# Substitutions in a minibinder against a STAS/SEC14 domain-containing protein

The target is a STAS/SEC14 domain-containing protein from Microscilla marina.

Target sequence: MPPPVFGVFTGKNKHLISLQQPSNYSLLFHYLLITIMELYQNKFVKITYDQEARICIGNWTEETSTATADDFKEWNQRLVEKIEQYKPMGFLANTLNYKFIITPDLQEWSATNVFGRFAKAGVIRIALTVPEDFYSQVALEQFVDEYEGRRIKNRYFSDLGEAKTWLTSLH

Starting binder sequence: MAFDIIYYWWKMYLAARIKGAINKESLKEFQKYFAEQKEELEKKVEEIKELDIDDDELEKKIWKEYKKFQKKVEEKLNELIKRNQ

Predicted complex (target, then binder):
């Protein structure tokens, strides 16, 4: 509701400034609170859920440079619990600041204990954001061409916007 | 299976192992070997895609070939690291 913008023409227009667009900002802020939910947070990761897009989002921090294998398993167990509870269609892993090196043993553990449970919960797409500077050390390429029957389609991106667009595309 | 995610994690692991462990000449040799083995993997995956089997068996066969590919690449990297010691 647009209030009368000139109802308070005094030299102190605090009310006027607050009323110029207070309902628009308040509605936008309320809308954002309804559609984005914080599900979990520790020093390594913040997990949120975008209800409108049906995308779960993990934001890892540079504190992951101090993480152990047990920390890796812990945050993935918390993540899987939220995935099973909310059953999102897609997951966005924002790893732009991620520093923990995942060993082959932990990769294998994750295939079963994380991604297998993602698939059972109904996740069909995963996007991973990666720093562009990693492209210069090892050529980053997709694993193989897309094939029919892949249970979870997954891709990595250098840009969050592109990752979100792909996660929500109908193709 | 989240092949592209695990593939990226594995490449990050390789990059960490490479850092400071091999010279530029060995790095070029590794990159060429990696490309050759990746091409062989892709050929195997194309063959597997032609099989008339259910999706779960398809992913199991692809995962098996991926693990063979990883092993060959890691053995090559181990060789190059020893050479540079």
């Amino acid at each position: 509701m647009p209030p009368p913008v000139f109802g308070v023409f005094t030299g102190k227009n605090k009310h006027l400034i607050s009323l110029q667009q207070p309902s628009n900002y308040s509605l936008l802020f309320h809308y954002l609170l309804i559609t984005i939910m914080e599900l979990y947070q520790n020093k390594f990761v913040k997990i949120t859920y975008d209800q409108e897009a049906r995308i779960c989002i993990g934001n890892w921090t540079e504190e992951t440079s101090t993480a152990t294998a047990d920390d890796f398993k812990e945050w993935n167990q918390r993540l899987v619990e939220k995935i099973e509870q909310y059953k999102p269609m897609g997951f966005l892993a924002n790893t732009l600041n991620y520093k923990f090196i995942i060993t082959p043993d932990l990769q294998e553990w994750s295939a079963t204990n994380v991604f297998g449970r993602f698939a059972k919960a109904g996740v069909i797409r995963i996007a991973l954001t990666v720093p562009e500077d990693f492209y210069s050390q090892v050529a980053l390429e997709q694993f193989v061409d897309e094939y029919e029957g892949r249970r979870i389609k997954n891709r990595y991106f250098s840009d969050l916007g592109e990752a979100k667009t792909w996660l929500t595309s109908l193709h | 299976m989240a092949f592209d995610i695990i593939y990226y994690w594995w490449k990050m692991y390789l990059a960490a192992r490479i850092k400071g462990a091999i010279n530029k000449e060995s790095l070029k040799e590794f990159q060429k070997y990696f490309a050759e083995q990746k091409e062989e993997l892709e050929k195997k995956v194309e063959e597997i895609k032609e099989l008339d089997i259910d999706d779960d068996e398809l992913e199991k066969k692809i995962w098996k070939e991926y693990k063979k590919f990883q092993k060959k690449v890691e053995e090559k990297l181990n060789e190059l690291i020893k050479r540079n010691q």

All structures and binding effects described here are computed, not measured in a laboratory.

## Step 1: Asp4Tyr, Lys11Met, Asp55Thr

With these substitutions in place, the binder is predicted to greatly underperform the incumbent, the starting design. In helix 1, Tyr4 gives up aspartate's salt bridge to target Arg150 and hydrogen bond to the Phe143 backbone, while Met11 gains hydrophobic contact with target Phe134, Val138 and Leu140. Thr55, in helix 3, only grazes the target. The binder repositions, possibly because tyrosine is too bulky for position 4.

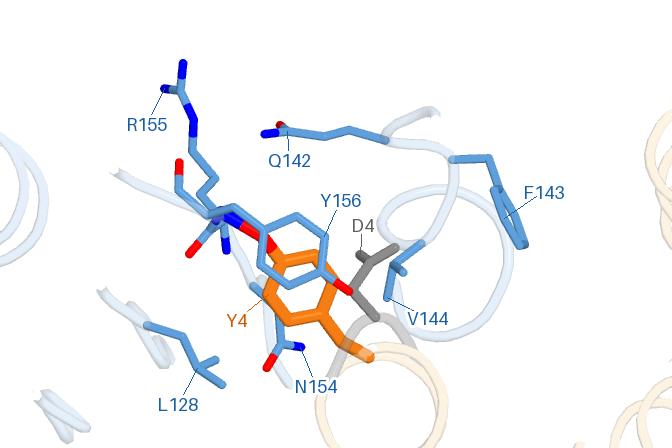
Asp4Tyr near target Phe143, Asn154 and Tyr156, with the old side chain gray, the new one orange and target residues blue. These views use one predicted model apiece and draw its polar contacts as dashes; the text goes by what most predictions agree on, which may be fewer bonds.

## Step 2: Glu42Tyr

The binder with Glu42Tyr roughly matches the incumbent in predicted binding. Glutamate in helix 2 only brushes target Phe143, whereas tyrosine rests against it and hydrogen-bonds to Glu141. Lost hydrogen bonds to target Asn154 and Phe143 may offset these gains. The incumbent stays.

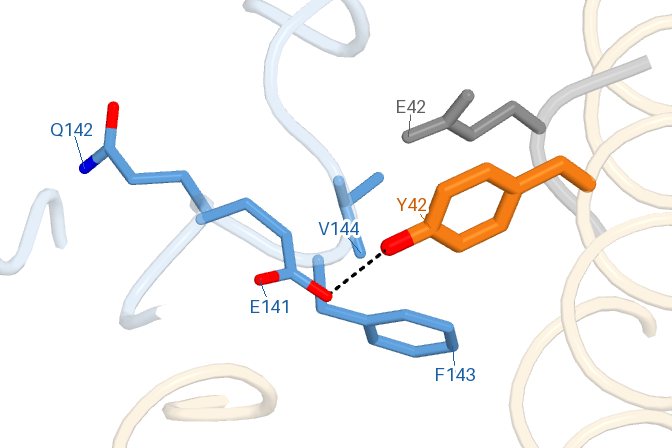
Glu42Tyr beside target Glu141 and Phe143.

## Step 3: Asp4Glu, Ala15Val, Ala16Leu

For this helix 1 trio, predicted binding deteriorates. Glu4 keeps the negative charge but loses the bonds to target Arg150 and Phe143, suggesting that length matters here. Val15 newly reaches target Val138, and Leu16 touches Ile101 as alanine does. The trio is dropped.

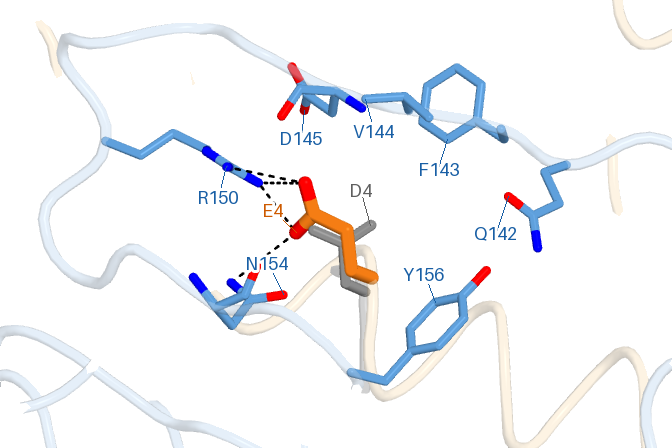
Asp4Glu among target Phe143, Arg150, Asn154 and Tyr156.

## Step 4: Ala2Leu, Tyr13His, Ile62Lys

This mutant should bind far less avidly than the incumbent, and it cannot be placed reliably on the target. In the incumbent, Ala2 in the N-terminal loop meets target Phe115, Tyr13 in helix 1 covers target Ile101, Thr103 and Pro104, and Ile62 in helix 3 lies against target Phe143 and Tyr147. A smaller polar ring at 13 or a charge at 62 could spoil these largely nonpolar contacts.

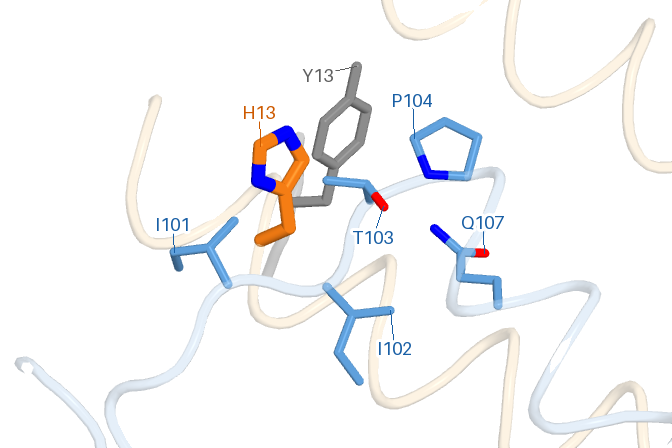
Tyr13His with target Ile101, Thr103 and Pro104.

## Step 5: Ala2Gln, Asp4Thr, Lys67Asn

For this variant, computed affinity declines sharply. Gln2 and Thr4 both hydrogen-bond to target Asn154, but position 4 loses its bonds to target Arg150 and Phe143, and the binder settles differently. Asn67, in helix 3, gives up a marginal contact with target Glu108. The new bonds apparently do not compensate.

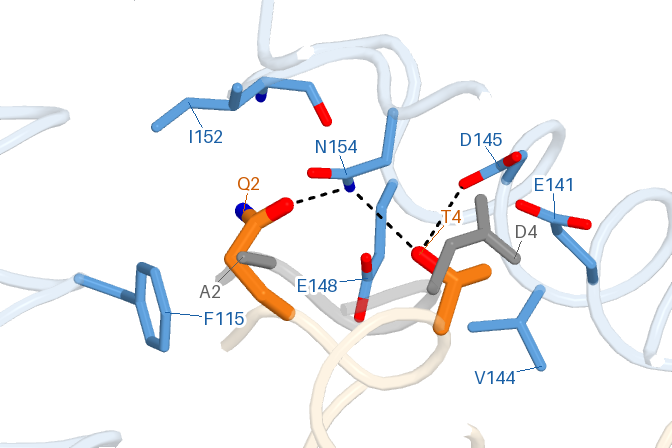
Asp4Thr and Ala2Gln near target Phe115, Val144 and Asn154.

## Step 6: Phe3His, Asp4Leu, Trp9Gln

With these helix 1 substitutions, the modelled binder falls far behind the incumbent. Trp9 occupies a pocket formed by target Phe72, Ile102, Gln107, Ser110 and Phe115; the smaller, polar glutamine retains only Ile102 and Phe115. His3 loses target Phe143, Leu4 forms none of aspartate's polar bonds, and the binder moves. Any of these losses could contribute.

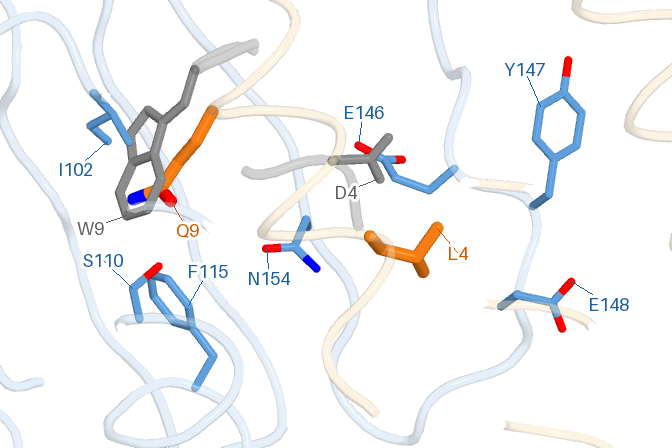
Asp4Leu and Trp9Gln with target Ile102, Phe115 and Asn154.

## Step 7: Tyr7Phe, Glu42Gln, Asp55Phe

The binder with these substitutions is predicted to outbind the incumbent and replaces it. Phe7, in helix 1, loses the hydrogen bond to target Glu141 but stays against Gln142 and Phe143. Gln42, like glutamate, hardly engages the target. Phe55 extends aspartate's contact with target Gly149 to Tyr147 and Arg151. Both side chains suit an aromatic neighbor, a plausible but unisolated source of the gain.

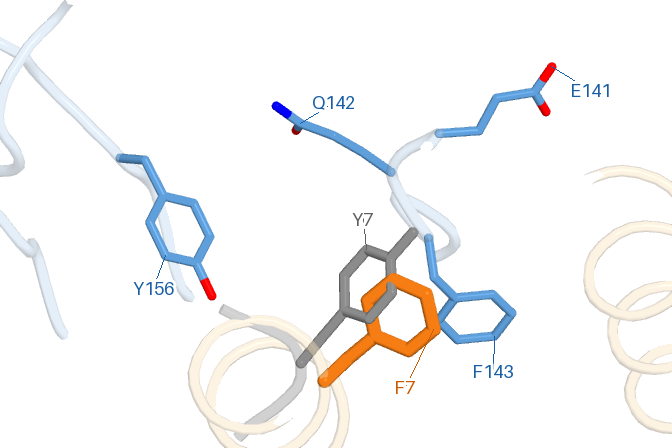
Tyr7Phe beside target Glu141, Gln142 and Phe143.

## Step 8: Ala16Ile

For Ala16Ile alone, predicted binding deteriorates greatly. Both side chains touch target Ile101, while binder Phe7 loses target Gln142 and binder Lys11 loses target Leu140. A branched side chain may fit poorly here in helix 1, but the contacts do not explain so large a decline.

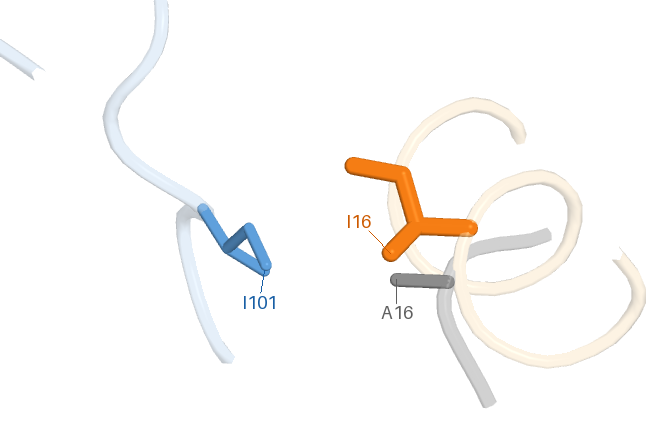
Ala16Ile next to target Ile101.

## Step 9: Met1Thr, Ala2Asn, Ala16Asp, Leu58Lys

This mutant should bind more avidly and becomes the incumbent. In the N-terminal loop, Thr1 trades target Phe115 for Ala111, while Asn2 keeps Phe115 and adds a hydrogen bond to Asn154. Asp16 still touches target Ile101, and Lys58, in helix 3, releases target Tyr147. Binder Asp4 exchanges its salt bridge with target Arg150 for a hydrogen bond to Tyr156, so that bridge appears dispensable. No single substitution can be credited.

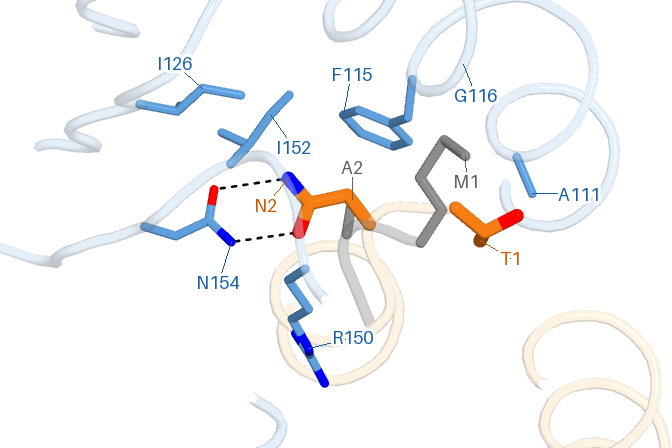
Ala2Asn and Met1Thr near target Ala111, Phe115 and Asn154.

## Step 10: Asp4Asn, Leu41Thr, Glu59Gln

For this variant, predicted affinity declines. Asn4 bonds to the backbone of target Phe143 and Val144 but lacks aspartate's side-chain bond to Tyr156. Thr41, in helix 2, still meets target Phe143, and Gln59, in helix 3, loses a faint contact with target Tyr147. Binder Thr1, Asn2 and Phe3 also lose contacts, suggesting a loosened N-terminus.

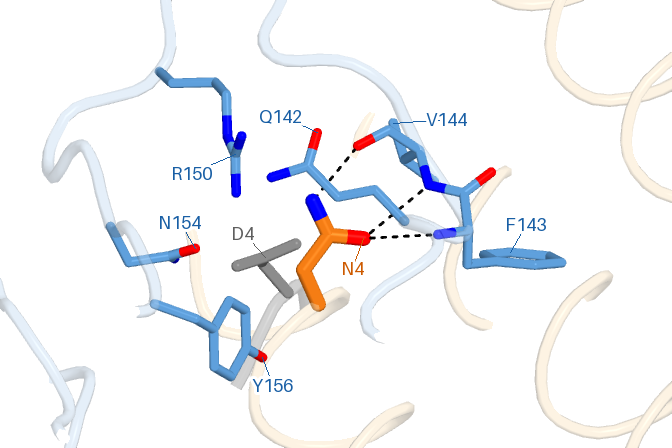
Asp4Asn among target Phe143, Val144 and Tyr156.

## Step 11: Ile6Gln, Tyr8Arg, Glu74Asp

With these substitutions, the binder is expected to fall well short of the incumbent, and no dependable binding arrangement emerges. In the incumbent's helix 1, Ile6 lies against target Ala111 and Phe115, and Tyr8 against target Val130 and Tyr156. Polar or charged replacements probably suit these hydrophobic surfaces poorly. Glu74, in helix 3, only skims target Pro104 and seems a less likely cause.

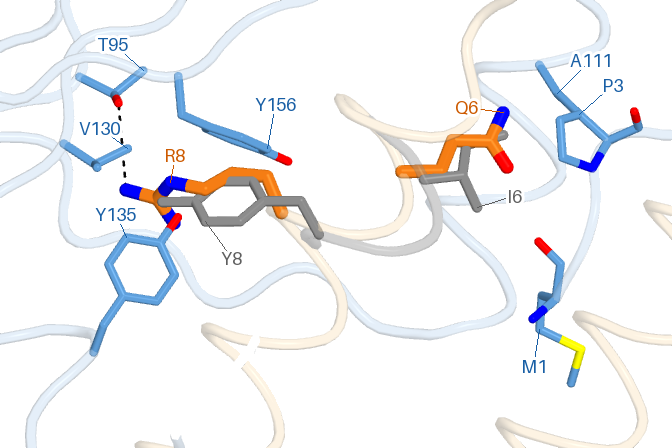
Tyr8Arg and Ile6Gln with target Ala111, Val130 and Tyr156.

## Step 12: Trp9Asn

The binder with Trp9Asn greatly underperforms the incumbent in the prediction and finds no reliable placement. Asparagine is probably too small and polar to replace the indole ring among target Phe72, Ile102 and Phe115. This isolated result agrees with the decline in the variant containing Trp9Gln.

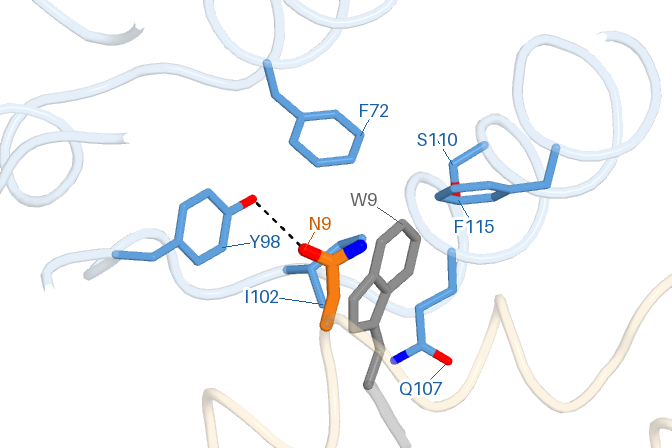
Trp9Asn with target Phe72, Ile102 and Phe115.

## Step 13: Phe7Tyr, Lys11Trp, Glu59Leu, Tyr66Phe

For this set, computed binding deteriorates steeply. Tyr7 keeps target Phe143 but loses Gln142. Trp11 exchanges lysine's hydrogen bond to the target Glu141 backbone for contact with Val138, perhaps a poor trade beside an acidic residue. In helix 3, Leu59 remains peripheral and Phe66 preserves contact with target Phe143.

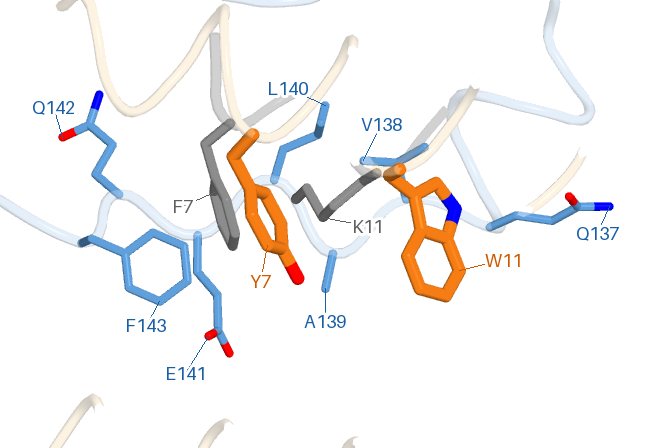
Lys11Trp and Phe7Tyr near target Val138, Glu141 and Phe143.

## Step 14: Asp4Leu, Phe7Tyr, Lys38Leu, Phe55Asp

This mutant should bind less avidly than the incumbent. Leu4 loses the side-chain hydrogen bond to target Tyr156, and Leu38, in helix 2, cannot form lysine's salt bridge to target Glu141. Tyr7 regains a hydrogen bond to that glutamate, while Asp55 pairs with target Arg150 but abandons Tyr147. The new polar contacts apparently do not repay the losses.

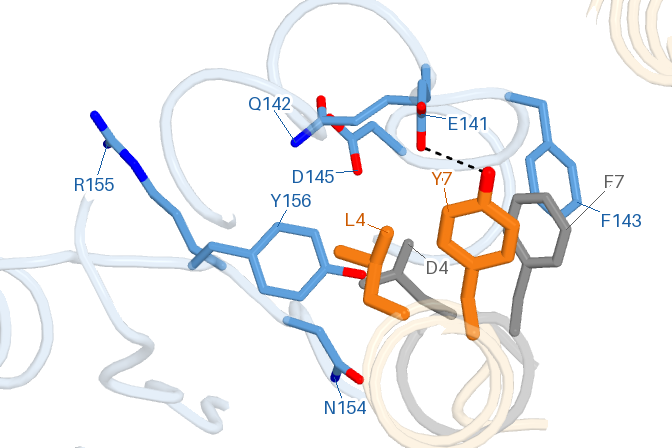
Asp4Leu and Phe7Tyr with target Glu141, Phe143 and Tyr156.

## Step 15: Trp10Phe

For the Trp10Phe variant, predicted affinity improves, making it the incumbent. Tryptophan in helix 1 only grazes target Pro104 and Gln107, whereas phenylalanine sits against Pro104. Binder Gln70 gains a hydrogen bond to target Gln107, and binder Asp4 one to the target Phe143 backbone. The smaller ring may allow a closer fit.

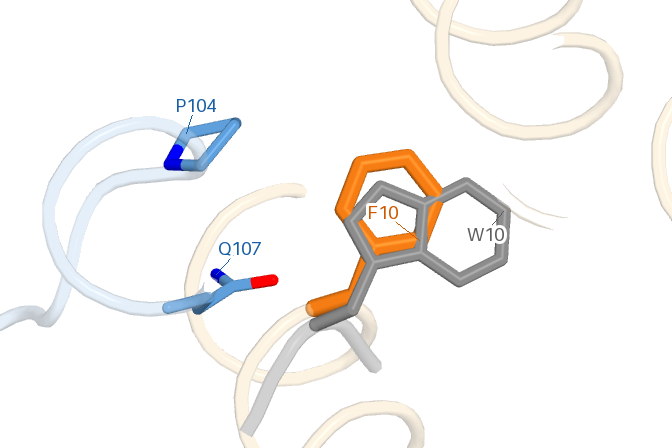
Trp10Phe beside target Pro104 and Gln107.

## The final design and what the target favors

The best design carries Met1Thr, Ala2Asn, Tyr7Phe, Trp10Phe, Ala16Asp, Glu42Gln, Asp55Phe and Leu58Lys. It is predicted to bind far better than the starting design, through a confidently modelled interface.

Final binder sequence: TNFDIIFYWFKMYLADRIKGAINKESLKEFQKYFAEQKEELQKKVEEIKELDIDFDEKEKKIWKEYKKFQKKVEEKLNELIKRNQ

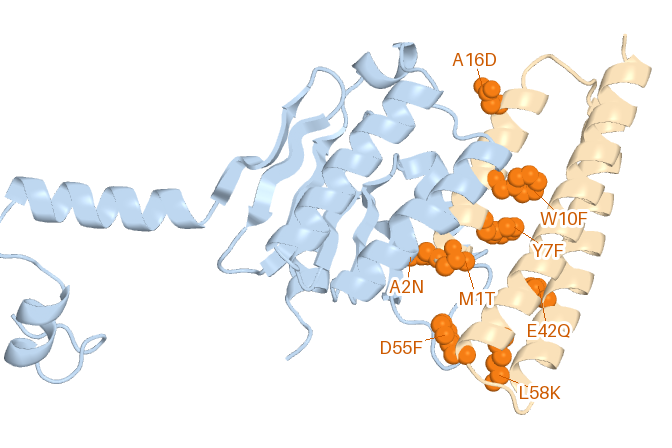
The final complex, with the target pale blue, the binder pale orange and side chains that differ from the start as orange spheres.

The predictions favor a largely hydrophobic helix 1. Single substitutions support Trp9 in the pocket around target Phe72, Ile102 and Phe115, and Phe10 against target Pro104. Combined substitutions suggest keeping aliphatic Ile6 against target Phe115, aromatic Tyr8 against Val130 and Tyr156, and Tyr13 over Ile101 and Pro104. Binder Phe3, Phe7, Leu41 and Tyr66 surround target Phe143, while binder Phe55 and Ile62 meet target Tyr147.

Among polar positions, the predictions favor a short acidic residue at 4, near target Phe143 and Tyr156, and lysine at 11, near target Glu141, although neither is tested alone. They disfavor small polar residues at 9, isoleucine at 16 and, less certainly, polar or charged replacements at 6, 8 and 62.